# Fitting a nanobody to a Brachyspira PEGA domain protein

A tyrosine sits on one strand of this target, in a site it shares with a helix and neighbouring loops. The target is a PEGA domain-containing protein from Brachyspira pilosicoli, and the binder was a 114-residue nanobody. Every structure and binding outcome here was a computational estimate, and none was measured.

Target sequence: MNFYNTLCNNNETQKVVDYVKARGTIYKLTINTTPENAEVVLNGIKQKQGYYKDKDVINYSVSAEGYTTKTGSVTMGAAEKTETITLEAVNKVK

Starting nanobody: QVQLVESGGGLVQAEGSLRLSCLVSGDIYFNYFLGWYRQAPGKQREFVARIDSDGDKDYADSVRGRFTISKDNSKKTLYLQMGSLQPEDTAVYYCRLYANESYWGQGTQVTVSS

A model of the two together, with the target as the first chain:
């Protein structure tokens, strides 16, 4: 009898599998900004930190009053990741 | 199936307090990544607070020091104690549970009058 097939075919067993996999499968992404008070949006949710699976692609938008909004993406690996985003001021170019 | 049901919202005066609850039911262990998010009309949904399986807590800067997240594993209930409420805290508040899938509640309205 296949141990994993038994686990997958039982509703109670599936809950145990889901719990174990969720604990070990997500990793923290942190976005540090300059200016420090900039707003960060990750995949449509306003937050400076989020939790994602290996290989997830996270679209970011970083904005602050008086600065040009910067957008981009981050691809997660199987580890915590920190990205630093520096905004450029609007109206300082003459 | 997993269901998340928020309660405890309502109308409150500025500087007031509310406690939100989120009851988790269904065929899942009450688990280690739970959080509160909120969305005001016309704005993007935003992170408010998160508690992990080790009991470590994280807060958005806008609520740090005013809100406290907690949970009661025996009741499968997540809480958000909201203090020093301001009109800017007016929103629909959602609970979220992370498992292999991400589950959201339907939300509870919080309205803070000046």
């Amino acid at each position: 009898m296949n141990f994993y097939n038994t686990l997958c075919n039982n509703n109670e067993t599936q809950k145990v599998v889901d719990y174990v996999k969720a604990r070990g499968t997500i990793y923290k992404l942190t976005i540090n900004t300059t200016p420090e008070n900039a707003e960060v949006v990750l995949n449509g949710i306003k937050q400076k930190q989020g939790y994602y699976k290996d290989k997830d692609v996270i679209n970011y938008s970083v904005s602050a009053e008086g600065y040009t909004t910067k957008t981009g993406s981050v691809t997660m690996g199987a580890a915590e990741k920190t990205e630093t985003i520096t905004l450029e001021a609007v109206n300082k170019v003459k | 199936q997993v269901q998340l049901v928020e309660s405890g919202g309502g109308l409150v005066q500025a500087e007031g307090s509310l406690r939100l609850s989120c009851l988790v039911s269904g065929d899942i262990y009450f688990n280690y990544f739970l959080g509160w998010y909120r969305q005001a009309p016309g704005k993007q949904r935003e992170f408010v607070a998160r508690i992990d399986s080790d009991g470590d807590k994280d807060y958005a800067d806008s609520v740090r020091g005013r809100f406290t997240i907690s949970k009661d594993n025996s009741k499968k209930t997540l809480y958000l104690q909201m203090g020093s409420l301001q009109p800017e805290d007016t929103a629909v508040y959602y609970c979220r549970l992370y498992a292999n899938e991400s589950y959201w509640g339907q939300g509870t309205q919080v309205t803070v009058s000046s």

Numbering runs sequentially along each chain, with no antibody scheme. In the starting model, the nanobody's Phe33 and Arg50 rested against that tyrosine, the target's Tyr51. CDR1 lay along the target helix bearing Tyr19 and Arg23, while framework residues met the target's Ile45, Lys46 and Gln47. Each trial was built on the best design so far, called the reference, and compared with it.

## Trial 1

Asp52Tyr + Tyr98Leu was predicted to be harmful. Asp52 in CDR2 had made no stable contact, and Tyr98 in CDR3 had only brushed the target's Tyr51. The variant could not be placed reliably, which those sparse contacts did not explain.

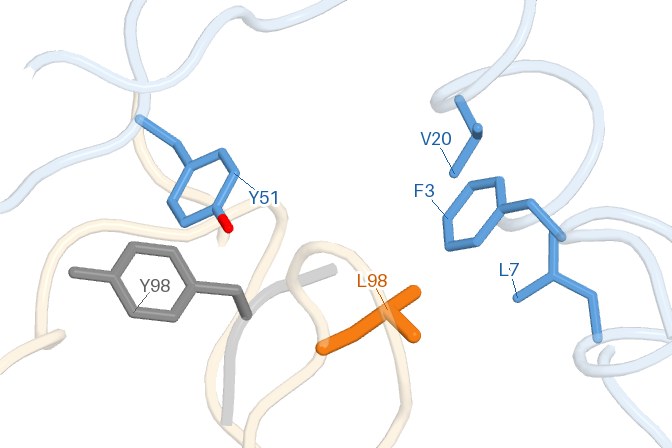
Tyr98Leu with the target's Phe3, Leu7, Val20 and Tyr51, showing the old side chain in gray, the new in orange and target residues in blue. Dashes in these pictures mark polar contacts in a single prediction; a bond that most other predictions lack is treated as absent in the text.

## Trial 2

Ile28Gly + Phe33Arg, both in CDR1, was expected to hurt, and the binding position became uncertain. Ile28 had no lasting contact, but Phe33 had leaned on the target's Ile26 and Tyr51. Arginine may have suited that greasy patch poorly, or glycine may have loosened the loop.

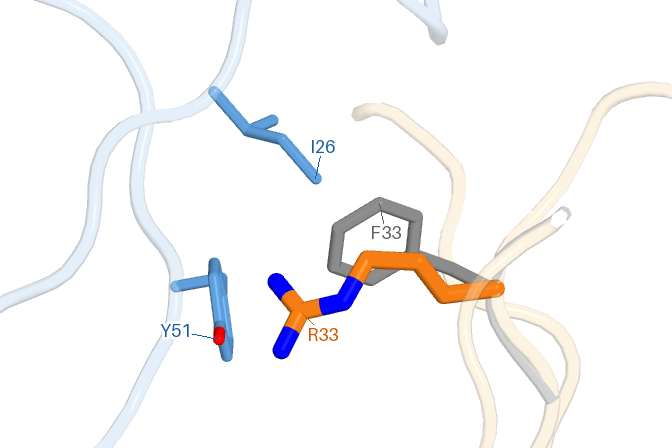
Phe33Arg, overlaid on the earlier pose, with the target's Ile26 and Tyr51.

## Trial 3

The prediction for Phe33His + Asp58Tyr was harmful, with no dependable binding arrangement. Histidine offered a more polar ring to the target's Ile26 and Tyr51, while tyrosine replaced a small CDR2 acid that had grazed the target's Gln49. Either could have been responsible.

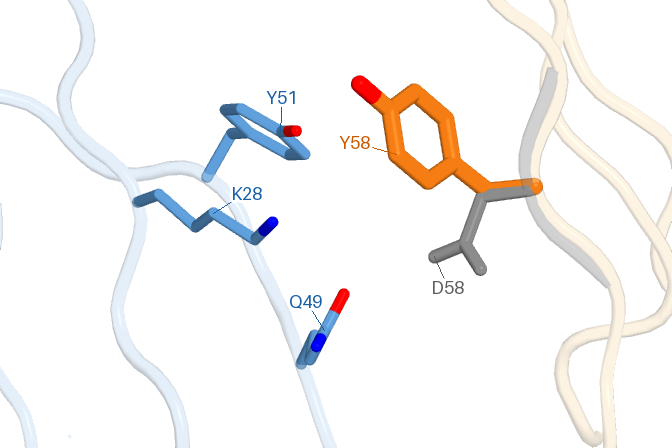
Asp58Tyr, overlaid on the earlier pose, with the target's Lys28, Gln49 and Tyr51.

## Trial 4

Arg50Leu + Asn100Gln was expected to hurt. Arg50 in CDR2 had hydrogen-bonded to the target's Gln47 and lain against Tyr51, whereas Asn100 in CDR3 had only skimmed the target. Leucine's side chain cannot make that bond, a possible reason the variant found no convincing position.

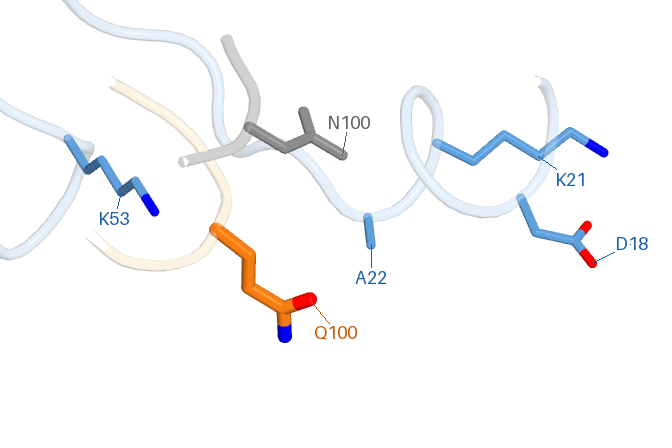
Asn100Gln with the target's Asp18, Lys21, Ala22 and Lys53.

## Trial 5

Phe30Pro + Asp58Glu was predicted to be helpful and became the reference. Glutamate, one carbon longer than aspartate, reached the target's Tyr51 with a hydrogen bond. Position 30 in CDR1 made no stable contact either way, though proline may have stiffened the loop. The nanobody shifted, its Tyr29 losing its hold on the target's Lys15 and Tyr19, and its Tyr32 on Ala22.

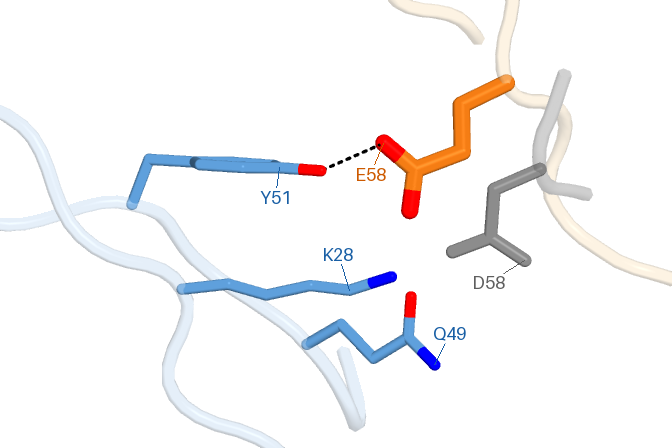
Asp58Glu with the target's Lys28, Gln49 and Tyr51.

## Trial 6

Phe33Val + Gly55Leu was expected to help, and both were carried forward. The smaller Val33 gave up the target's Ile26 and Tyr51 and just grazed Arg23, while position 55 in CDR2 still had no steady partner. The nanobody moved again, and its Tyr37 gained a hydrogen bond to the target's Gln47. Removing the ring may have allowed a better overall seating.

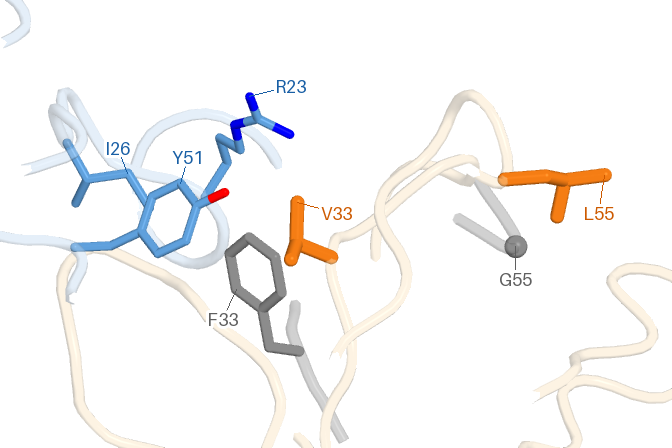
Phe33Val + Gly55Leu with the target's Arg23, Ile26 and Tyr51.

## Trial 7

Glu58Asp + Tyr98Leu was predicted to be harmless but no improvement, so the reference stayed. By now Glu58 formed a salt bridge with the target's Lys28, and Tyr98 rested on its Tyr51. Both replacements made only glancing contact, and Tyr37's hydrogen bond vanished as the nanobody shifted. The contacts did not explain why these losses cost so little.

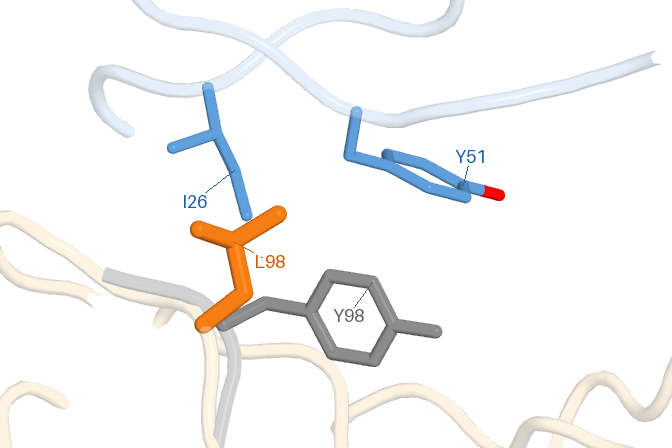
Tyr98Leu, with the old binder overlaid on the new pose, beside the target's Ile26 and Tyr51.

## Trial 8

Asn100Thr + Tyr103Leu, both in CDR3, was expected to hurt badly. Asn100 had shared a backbone hydrogen bond with the target's Ala22 and pressed against Lys53; in the shifted complex, threonine merely brushed Ile26 and Lys53. Position 103 had no steady target contact, but its ring may have supported the loop.

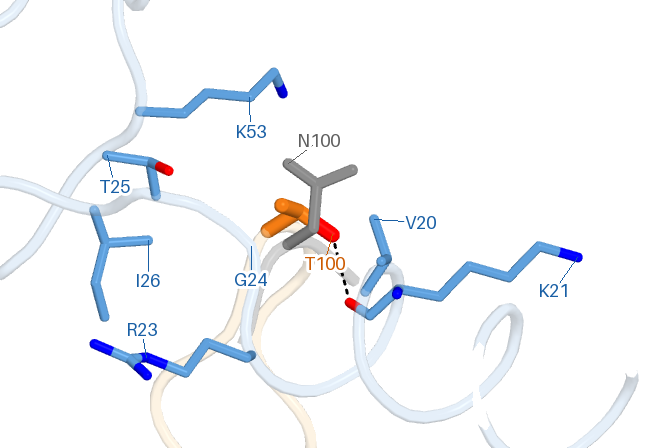
Asn100Thr with target residues including Arg23, Thr25, Ile26 and Lys53.

## Trial 9

Glu58Trp + Tyr98Ile was predicted to be very harmful, leaving no reliable placement. It removed the acid paired with the target's Lys28 and the ring against its Tyr51. Since trial 7 had tolerated losing both interactions, tryptophan's bulk or isoleucine's branching seemed the likelier problem.

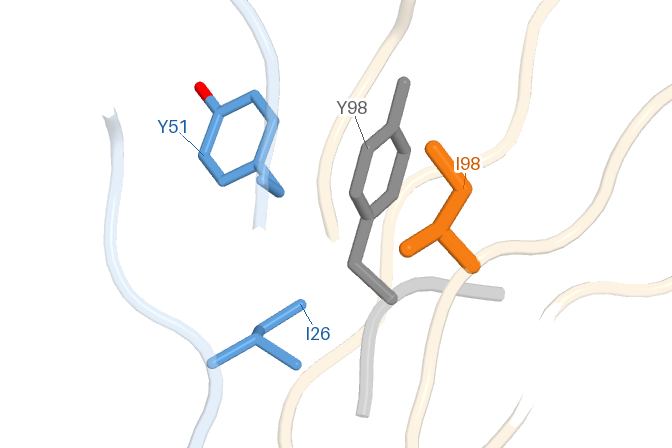
Tyr98Ile with the target's Ile26 and Tyr51.

## Trial 10

For Tyr29Ile + Asn100His the prediction was neutral, and neither was kept. Position 29 in CDR1 traded a faint contact with the target's Tyr19 for one with Ala22. His100 lost the backbone bond and lightly touched the target's Thr25, Ile26 and Lys53, suggesting that bond was dispensable.

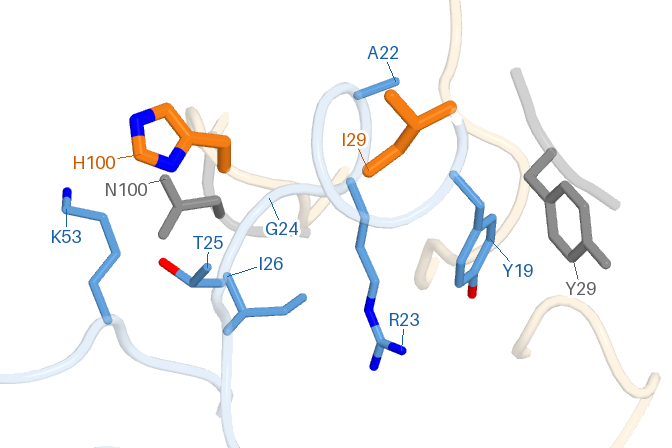
Tyr29Ile + Asn100His with target residues including Tyr19, Ala22, Thr25 and Lys53.

## Trial 11

Ile28Phe + Asn100Leu was expected to hurt severely, and no trustworthy complex emerged. Leucine put a purely hydrophobic side chain where asparagine had met the target's Lys53, possibly a poor match. The ring at position 28, previously without a stable contact, could also have disturbed CDR1.

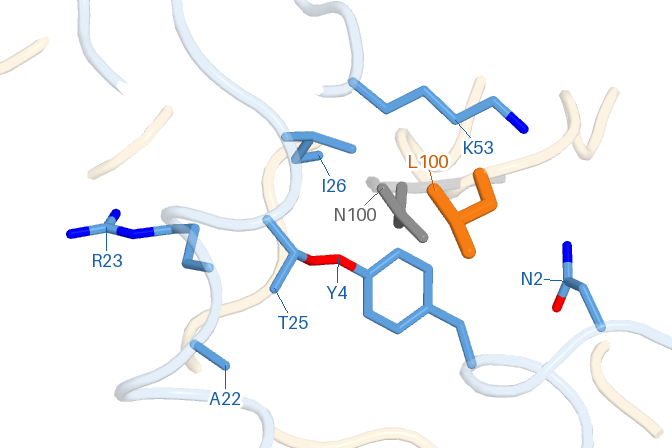
Asn100Leu with target residues including Ala22, Thr25, Ile26 and Lys53.

## Trial 12

Leu55Gly + Glu58Asp was predicted to be harmless, leaving the reference unchanged. Position 55 still lacked a partner, and as the nanobody shifted, Asp58 exchanged the salt bridge to the target's Lys28 for a slight touch on Gln49. Neither the leucine nor the bridge appeared essential.

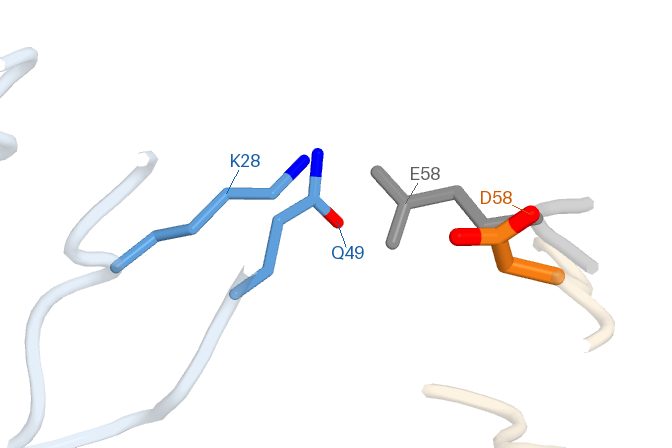
Glu58Asp with the target's Lys28 and Gln49.

## Trial 13

Ile28Leu + Glu101Ser was expected to hurt. Leu28 gained contact with the target's Tyr4 and Tyr19, while position 101 in CDR3 had no steady contact before or after. The added packing did not explain the decline, though losing a negative charge near a lysine-rich site might have contributed.

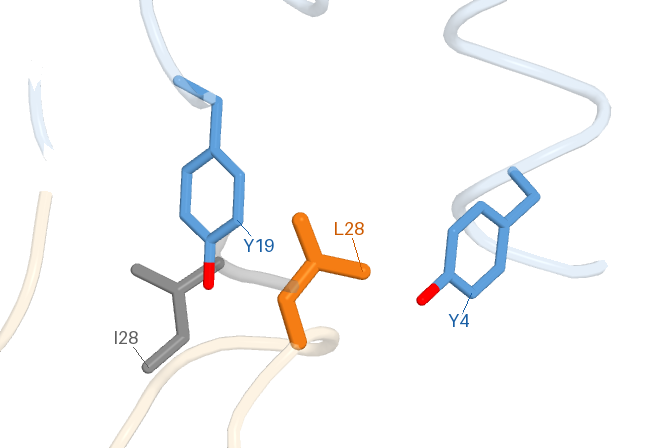
Ile28Leu, with the old binder overlaid on the new pose, beside the target's Tyr4 and Tyr19.

## Trial 14

Asp27Ser + Asn31Ile was predicted to be strongly harmful, and the nanobody's position became unclear. Asp27 had only skimmed the target's Lys15, and Asn31 had no lasting contact in the reference. These polar residues may instead have helped shape CDR1.

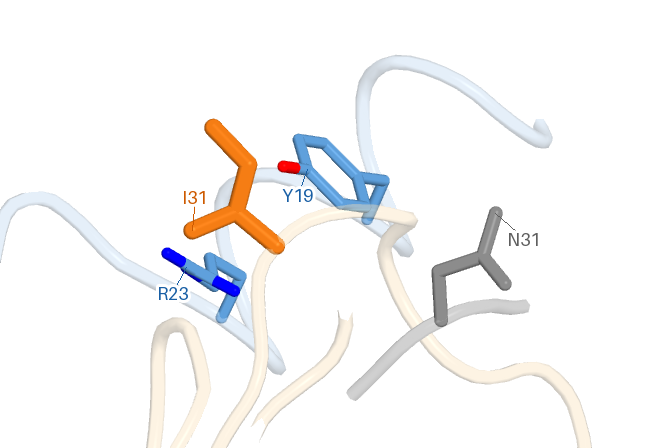
Asn31Ile, overlaid on the earlier pose, with the target's Tyr19 and Arg23.

## Trial 15

Asp27Asn + Asn100Lys was expected neither to help nor to hurt, and was set aside. With the nanobody repositioned, Asn27 lost the faint contact with the target's Lys15, and Lys100 grazed Thr25 and Lys53 without the backbone bond. The charge at position 27 thus seemed optional.

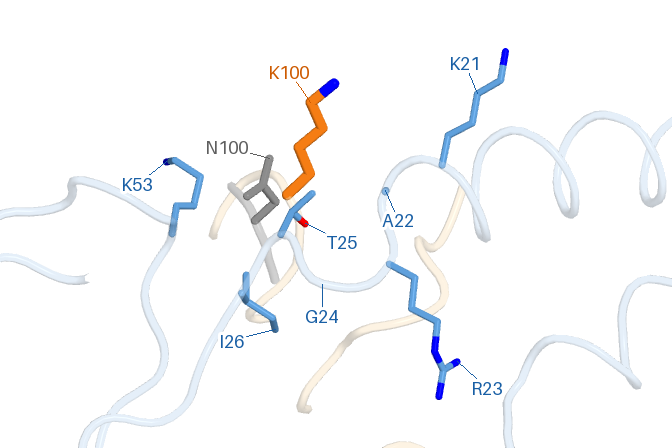
Asn100Lys with target residues including Ala22, Thr25 and Lys53.

## Trial 16

Val33Leu + Ala99Thr was predicted to be helpful and became the new reference. Valine had only brushed the target's Arg23, but the longer leucine settled against Tyr51, restoring hydrophobic contact without a ring. That was the more visible explanation, although Thr99 in CDR3, which like alanine lightly touched the target's Ala22 and Ile26, may have contributed.

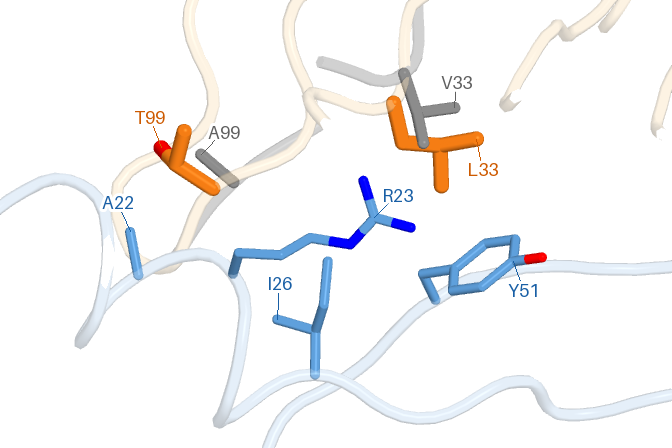
Val33Leu + Ala99Thr with the target's Ala22, Arg23, Ile26 and Tyr51.

## Trial 17

Pro30Ile + Asn100Gln was expected to hurt. Asn100 now hydrogen-bonded to the target's Thr25; glutamine stayed against Thr25 and Lys53 but lost the bond. Position 30 still had no stable contact, though removing proline may have relaxed CDR1.

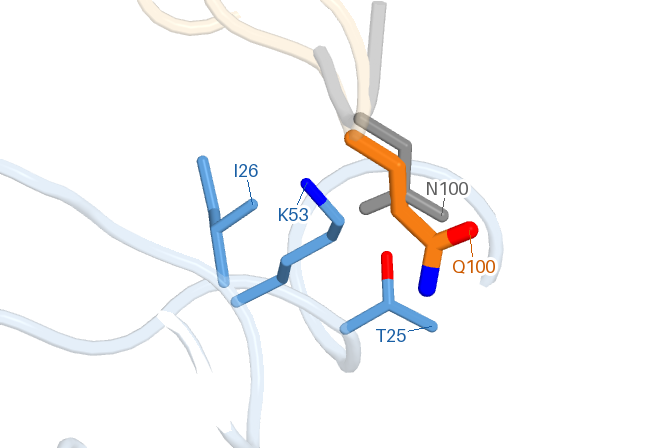
Asn100Gln, with the old binder overlaid on the new pose, beside the target's Thr25, Ile26 and Lys53.

## Trial 18

The prediction for Asp27Ser + Leu33Ala was very harmful, with no credible placement. Alanine was probably too short to replace leucine against the target's Tyr51. However, Asp27Ser, at a position now without steady contact, had also featured in trial 14's large decline.

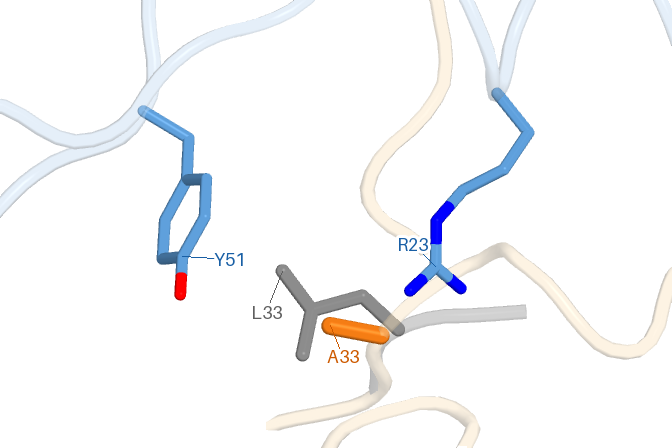
Leu33Ala, overlaid on the earlier pose, with the target's Arg23 and Tyr51.

## What this target wants

The best design came from trial 16 and carried Phe30Pro + Phe33Leu + Gly55Leu + Asp58Glu + Ala99Thr. It was predicted to bind far better than the start, with moderate confidence in its modelled interface.

Final nanobody: QVQLVESGGGLVQAEGSLRLSCLVSGDIYPNYLLGWYRQAPGKQREFVARIDSDLDKEYADSVRGRFTISKDNSKKTLYLQMGSLQPEDTAVYYCRLYTNESYWGQGTQVTVSS

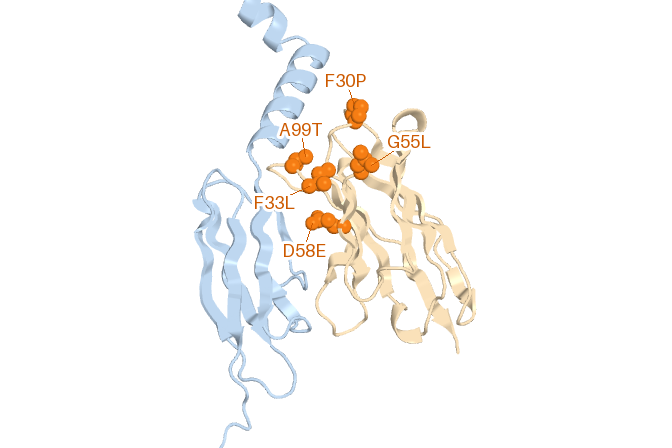
The final complex, with the target in pale blue, the binder in pale orange and side chains that differ from the start as orange spheres.

The predictions favored surrounding the target's Tyr51 with the nanobody's Leu33, Arg50 and Tyr98, with a medium-sized hydrophobic side chain at 33. Acids faced the target's positive charges: Glu46 met Lys46, Asp52 met Arg23, and Glu58 met Lys28, although aspartate also served at 58. Asn100 suited the target's Thr25 and Lys53, with histidine and lysine tolerated.

Untested residues carried much of the rest. The nanobody's Tyr32 lay against the target's Tyr19, its Tyr37 and Trp104 covered Ile45, and its Arg45 and Phe47 made backbone bonds with Lys46.

Because substitutions came in pairs, the warnings are tentative. The predictions favored keeping Ile28, Pro30 and Asn31, and avoiding serine at 27, arginine, histidine or alanine at 33, large aromatics at 58, and threonine, leucine or glutamine at 100.